# Fitting a nanobody to bleomycin resistance protein

How can a binder cover nonpolar surface without stranding the charges around it? This site on bleomycin resistance protein mixes a tyrosine and small aliphatic side chains with aspartates, arginines and glutamines, spread over a helix and nearby loops and strands. Burying the nonpolar groups is favorable, but polar groups that lose their water need new partners.

Target: MSTHRNLTDQTIPILPSRSIAQTLAFYRRLGFEGDAHPHDAGYAIVRRGDVELHFFAHPDLDPAACYAGCYLRVGDVDGIYAAMQVAALPQRGIPRIDPVRDKPWGMREFAIVDESGNLLRIGQVTADD

Starting nanobody: AVQLQASGGGFVQPGGSLRLSCAASGFTFSIYLMGWFRQAPGKEREFVSAIFVKRDKIYYADSVKGRFTISRDNSKNTVYLQMNSLRAEDTATYYCAAIEYDDDDDDDDNWFTYWGQGTQVTVSS

The predicted pose of the binder on its target:
Amino acid sequence: MSTHRNLTDQTIPILPSRSIAQTLAFYRRLGFEGDAHPHDAGYAIVRRGDVELHFFAHPDLDPAACYAGCYLRVGDVDGIYAAMQVAALPQRGIPRIDPVRDKPWGMREFAIVDESGNLLRIGQVTADD
Amino acid sequence: AVQLQASGGGFVQPGGSLRLSCAASGFTFSIYLMGWFRQAPGKEREFVSAIFVKRDKIYYADSVKGRFTISRDNSKNTVYLQMNSLRAEDTATYYCAAIEYDDDDDDDDNWFTYWGQGTQVTVSS
């Protein structure tokens, strides 16, 4: 029996952005698609597969003091990590990409820190070997 | 310093095939990931395919699944991209990339990403 995905309850992160235009460009390099909200240029919506993120304008945000973030549970963390190398993010600082690794809490994950200092953890439940 | 030598590009008709290769040399640590990326004029760089060396896991972009095959020669630190059923939209400069991984430092892993010069693939009637 088919139903629309939009009828399922969801949680969607809303994260601060120093610049909506720069944030859109940054997430597009990571394979997200999206635009500013048609009725609010200070609000952006981006999607990558089933992942959806929203951003609100916070131009005075200090990226080094930002502690906003979210966890993205994904079906193929290695594939996403490989694809995101197109952005050529640094391995230190803000923004950055951290290496994908198995973690002791049963996840294989990596992290992105975006230009506003938001921490995105991206992980997949590890299979037993 | 790590160097990546990509080769095998050329002109081909739609429906044709090409095989790209990328040889890595000069690394100090283990190669963790090798992959292919491409960029058409006026477009952003996009992911094509990658192989995680130790895990032997392969990933393809949706646009190339079923047409492209990545493979690796462990003895030569060389990765290949077999491109079949080529289309005009596959026309691009193809870049090889590699991630070198230093596994000595548990809390501060050293990861180094390297990009090759690229090789041109042109698919045209």

All structures and binding outcomes here are computed, and none comes from an experiment. Numbering runs sequentially along each chain, with no antibody scheme. Each round mutates the incumbent, the best binder so far, within its variable loops, CDR1, CDR2 and CDR3.

## The CDR3 tryptophan and the CDR2 edge

Round 1. Binder W111 lies against target Q91 and P99, with a backbone hydrogen bond to Q91. Judge the W111D variant: does predicted binding drop?

Result: Yes, it drops steeply, and the variant has no reliable pose. A small, charged aspartate probably cannot replace the broad indole surface against these loop residues.

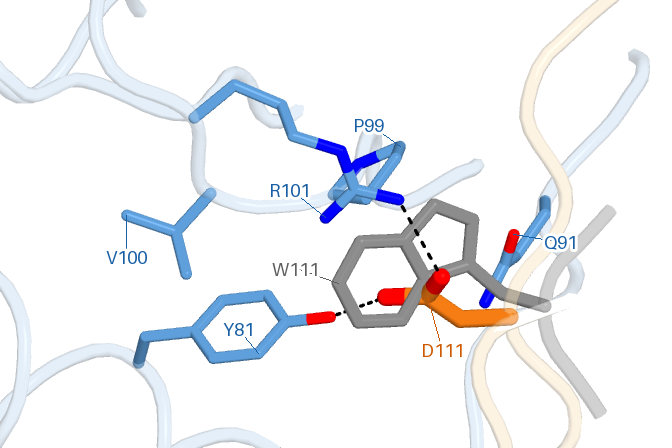
W111D near target Y81, Q91, P99, V100 and R101, with the old side chain gray, the new one orange and target residues blue. Dashes in these pictures mark polar contacts in a single prediction; the text goes by what most predictions agree on, which may be fewer bonds.

Round 2. Binder F52 touches target D78, Y81 and V100, while binder Y59 rests on target D76 and G79. If F52L and Y59F were adopted together, would they be worth keeping?

Result: No, predicted binding declines, and the docking becomes uncertain. The lost ring at 52, the lost hydroxyl at 59, or both could be responsible.

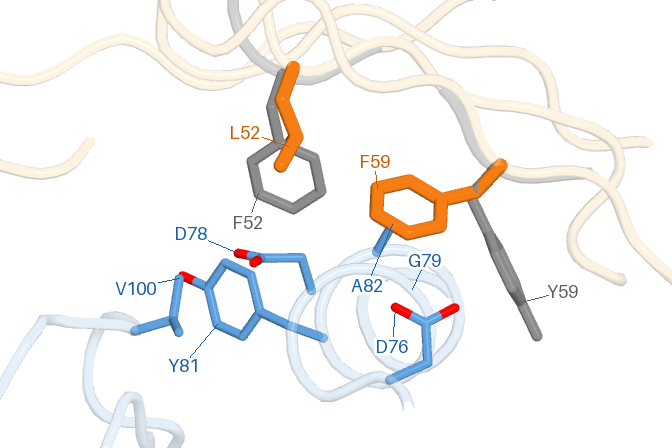
F52L and Y59F beside target D76, D78, G79, Y81 and V100.

Round 3. Binder K57 forms a salt bridge with target D78. Predict the consequence of K57R for target engagement.

Result: Much weaker engagement is expected, with no dependable pose to inspect. Since the charge is preserved, arginine's larger, flatter end may fit poorly here.

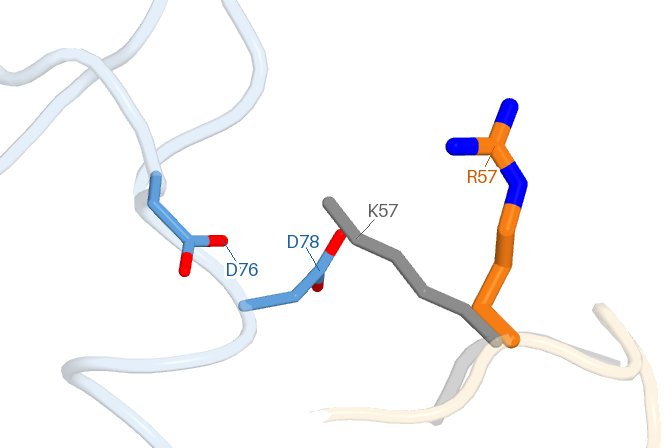
K57R beside target D76 and D78.

## The face of the target helix

Round 4. Binder I99, in CDR3, sits against Y81 and Q85, a turn apart on the target helix. True or false: relative to the incumbent, I99S would favor binding.

Result: False; it is predicted to disfavor binding strongly. No clear pose emerges, but serine plausibly leaves a gap where isoleucine supplies nonpolar bulk.

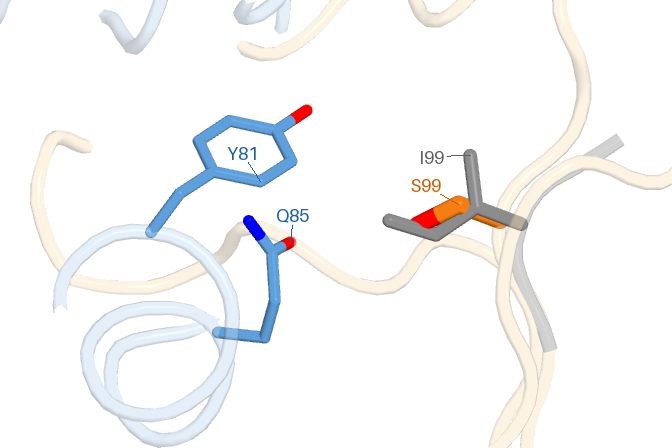
I99S laid onto the earlier pose, with target Y81 and Q85.

Round 5. Binder L33, in CDR1, covers target Y81 and A82. Is the effect of L33N on affinity positive, negative, or null?

Result: Strongly negative in the prediction, which cannot place the binder with confidence. Asparagine is close to leucine in size, so the likely cost is burying a polar amide against nonpolar surface.

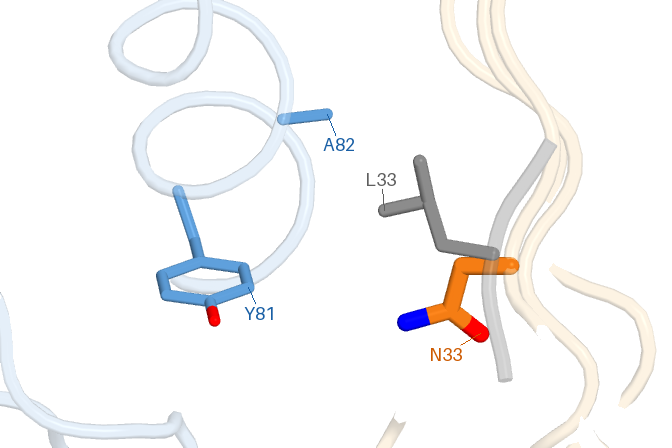
L33N laid onto the earlier pose, with target Y81 and A82.

Round 6. The incumbent is still the starting design, whose F52 meets target D78, Y81 and V100. Judge the F52Y variant: does predicted binding drop?

Result: No, it climbs, and F52Y is carried forward. Y52 stays against D78 and Y81, loses the V100 contact and hydrogen-bonds to the backbone of D78. Elsewhere, binder R45 now reaches target V86, and binder W115 reaches target A88. The hydroxyl probably adds an anchor while the ring continues to cover the helix.

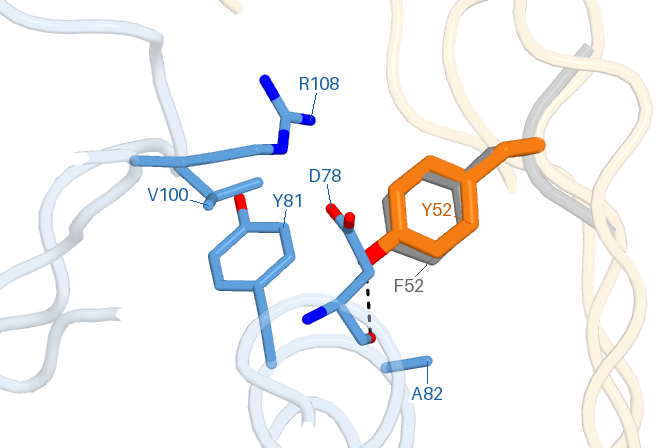
F52Y among target D78, Y81, A82, V100 and R108.

## CDR3 between the helix and the loops

Round 7. In the new incumbent, W111 nestles among target Q91, I97, D98 and P99. If W111D were adopted in this background, would it be worth keeping?

Result: No, modelled binding again declines sharply, leaving no trustworthy pose. The anchor at binder Y52 apparently cannot make up for the missing indole.

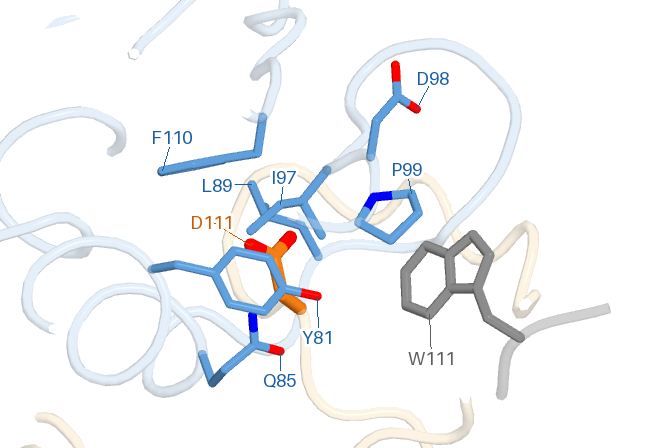
W111D laid onto the earlier pose, with target residues including L89, I97, D98 and P99.

Round 8. Binder I99 still contacts target Y81 and Q85. Predict the consequence of I99N for target engagement.

Result: Far weaker engagement is predicted, and the pose is unresolved. Asparagine is larger than serine yet also fails, suggesting that nonpolar character matters here.

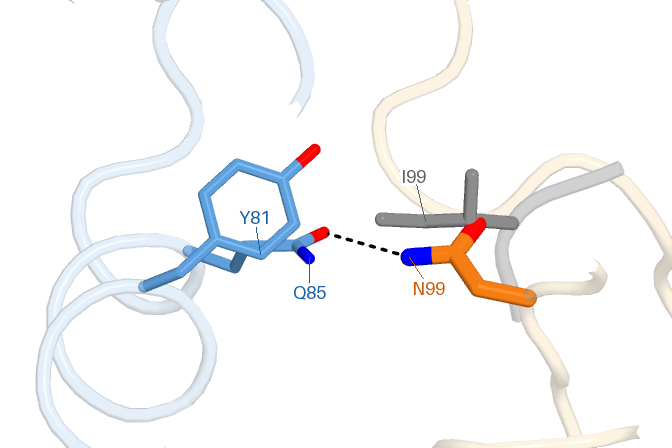
I99N beside target Y81 and Q85.

Round 9. Binder D107 only grazes target R101. True or false: relative to the incumbent, D107M would favor binding.

Result: False; computed binding is far worse. M107 makes no consistent contact with the target. Lost attraction to R101 or a reshaped CDR3 might contribute, but the contacts do not explain so large an effect.

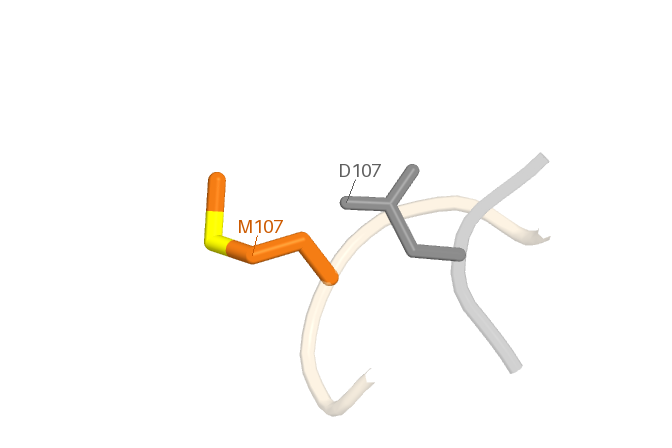
D107M with the old binder laid onto the new pose and no target residue close enough to draw.

## CDR2 along the helix

Round 10. Binder A50 lightly brushes target A82. Is the effect of A50W on affinity positive, negative, or null?

Result: Negative, by a wide predicted margin. The variant finds no convincing pose, perhaps because an indole needs more room than the helix leaves.

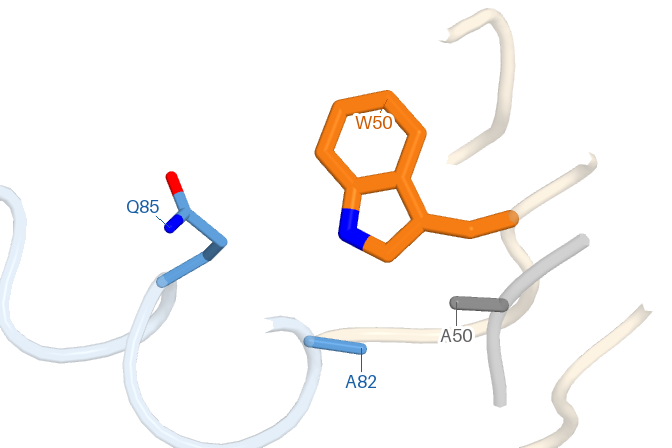
A50W beside target A82 and Q85.

Round 11. Binder Y59 hydrogen-bonds to target D76 and lies across D76, D78 and G79. Judge the Y59R variant: does predicted binding drop?

Result: Yes, it drops heavily, despite the nearby acids, and no reliable pose shows why. One possibility is that another long cation crowds binder R55 and K57, which serve this acidic patch in the starting design.

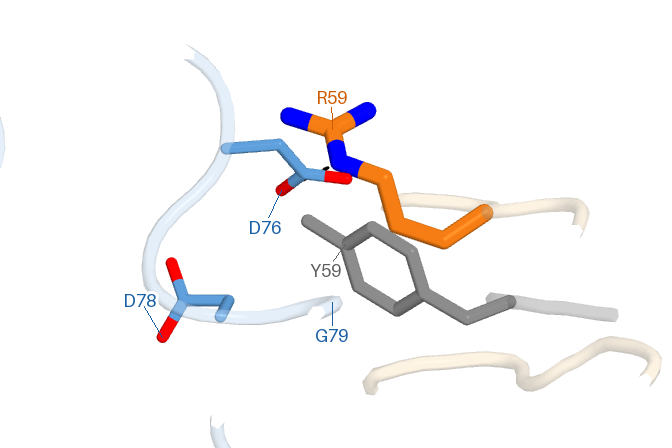
Y59R beside target D76, D78 and G79.

## The CDR3 flank and CDR1

Round 12. Binder N110 has no lasting target contact, while its neighbor W111 touches target Q91, I97, D98 and P99. If N110Y and W111D were adopted together, would they be worth keeping?

Result: No, predicted binding declines greatly, and the binder's placement is uncertain. Given the rounds with W111D alone, that mutation is the likely cause, and an aromatic ring next door does not rescue it.

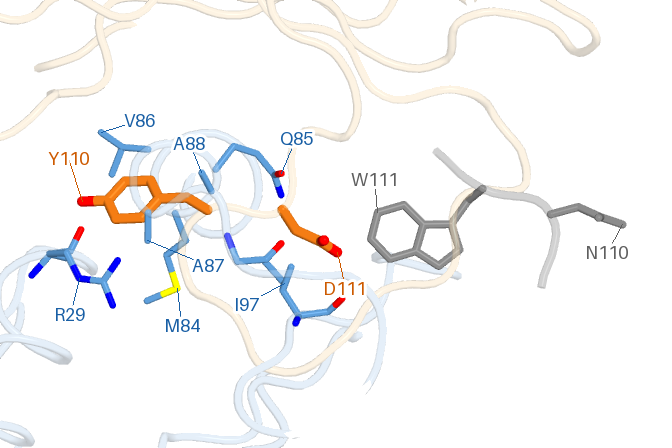
N110Y and W111D laid onto the earlier pose, with target residues including Q85, A88, L89 and I97.

Round 13. Binder Y32 leans on target V100 and hydrogen-bonds to its backbone and to target R108; binder N110 has no regular partner. Predict the consequence of Y32L with N110Y for target engagement.

Result: Stronger engagement is predicted, and both mutations join the incumbent. L32 gives up the hydrogen bonds and fits against target Y81 and V100, while Y110 makes no steady contact. Binder D102 gains a backbone hydrogen bond to target R101, and binder D108 meets target P99. Leucine may suit the nonpolar patch, or Y110 may reposition CDR3; neither mutation can be credited alone.

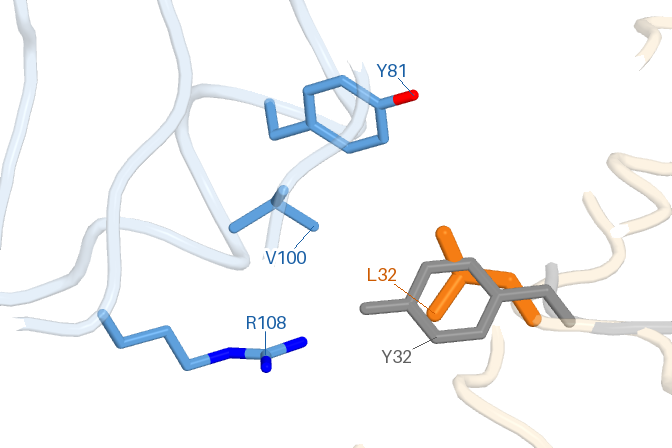
Y32L beside target Y81, V100 and R108.

## CDR1 and CDR2 near the start of the helix

Round 14. Binder V53 has no persistent contact with the target. True or false: relative to the incumbent, V53W would favor binding.

Result: False; it is predicted to disfavor binding. W53 finds no steady partner either, so direct contacts leave the loss unexplained.

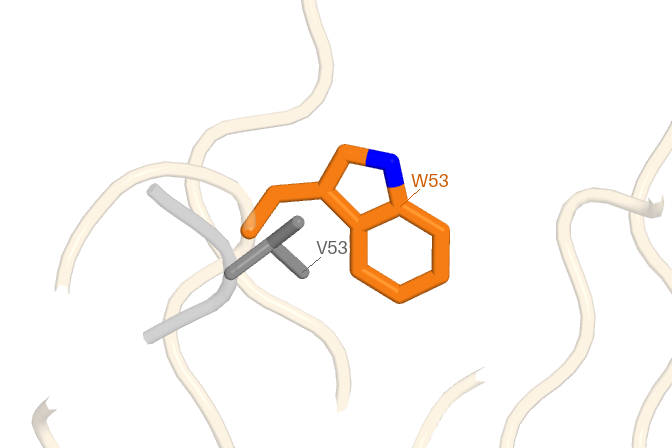
V53W, with no target residue close enough to draw.

Round 15. Binder L33 now rests on target Y81. Is the effect of L33T on affinity positive, negative, or null?

Result: Markedly negative as modelled, with no secure pose. Threonine, like asparagine, is more polar than leucine and probably covers the tyrosine ring less well.

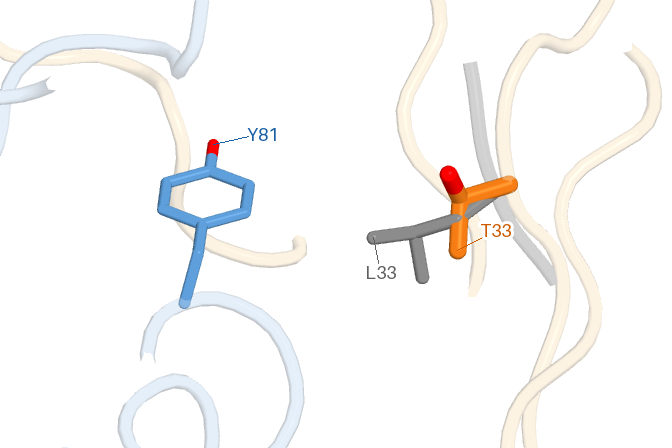
L33T laid onto the earlier pose, with target Y81.

Round 16. Binder Y59 still spans target D76, D78 and G79, hydrogen-bonding to D76. Judge the Y59T variant: does predicted binding drop?

Result: No, it climbs, and Y59T is kept. T59 touches only G79, but binder K57 gains a salt bridge to target D76 and binder Y52 reaches target V100. Binder W111 loses contact with target D98. A compact side chain may let its neighbors settle in a way that tyrosine and arginine do not.

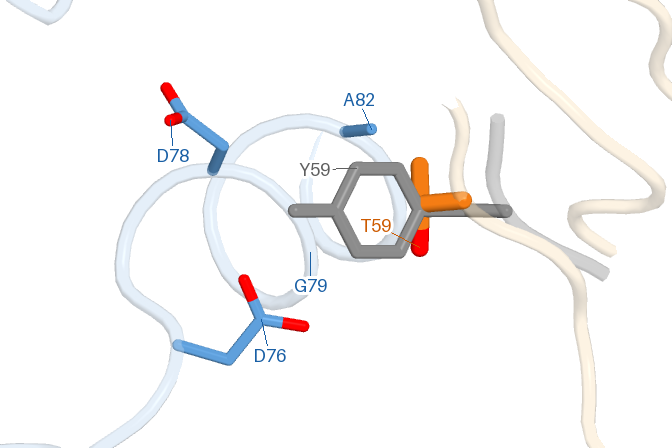
Y59T beside target D76, D78, G79 and A82.

Round 17. Binder Y52 contacts target D78, Y81 and V100 and hydrogen-bonds to the D78 backbone. If Y52I were adopted, would it be worth keeping?

Result: No, computed binding declines severely. I52 still touches D78 but loses the hydrogen bond and the other contacts. Binder L32 gains target P99 and binder L33 gains target A82, without offsetting the loss. Tyrosine outperforms both isoleucine and phenylalanine here, probably because it combines reach with a hydroxyl.

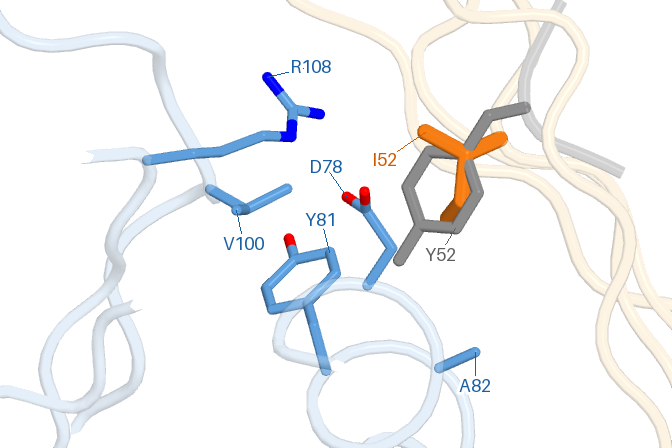
Y52I among target D78, Y81, A82, V100 and R108.

## CDR3 at the basic rim

Round 18. Binder D108 lies against target R101 and forms a salt bridge with it. Predict the consequence of D108E for target engagement.

Result: Little change is predicted, so the incumbent keeps D108. E108 only skims target R101 and K103, suggesting that the exact salt bridge matters little while a negative charge remains nearby.

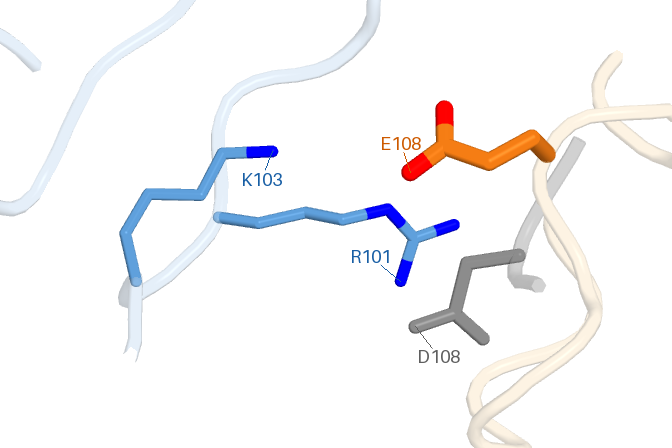
D108E beside target R101 and K103.

## The whole interface

The best design carries Y32L, F52Y, Y59T and N110Y. It is predicted to bind far better than the start, with a confidently modelled interface.

Final nanobody: AVQLQASGGGFVQPGGSLRLSCAASGFTFSILLMGWFRQAPGKEREFVSAIYVKRDKITYADSVKGRFTISRDNSKNTVYLQMNSLRAEDTATYYCAAIEYDDDDDDDDYWFTYWGQGTQVTVSS

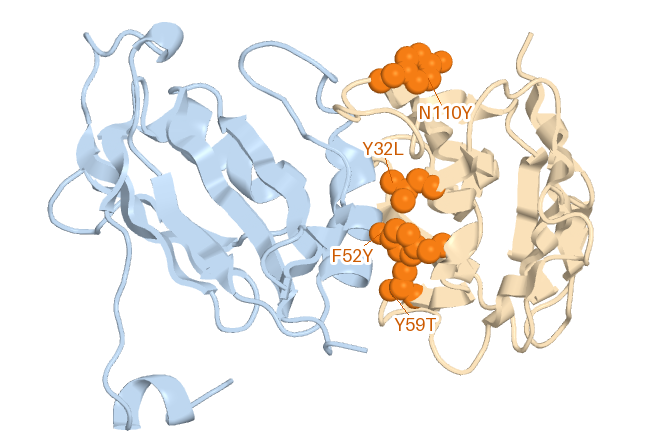
The final complex, with the target pale blue, the binder pale orange and side chains that differ from the start as orange spheres.

The predictions favor nonpolar cover around target Y81, supplied by binder L33 and I99. Binder L32 joins them, although it is tested only alongside N110Y. Binder position 52 does best with tyrosine, offering a ring and a hydrogen bond to the helix backbone, and position 111 favors tryptophan against the target's loops. Framework F37 and F47 also cover the helix, but their importance is untested.

At target D76 and D78, the favored arrangement pairs binder K57 with a compact T59, beside the untested R55. Near target R101, binder position 108 accepts either acid, and position 107 prefers aspartate to methionine.

The predictions argue against polar replacements at binder positions 33 and 99, aspartate at 111, aliphatic side chains at 52, tryptophan at 50 or 53, and arginine at 57 or 59, however inviting the target's nearby acids look.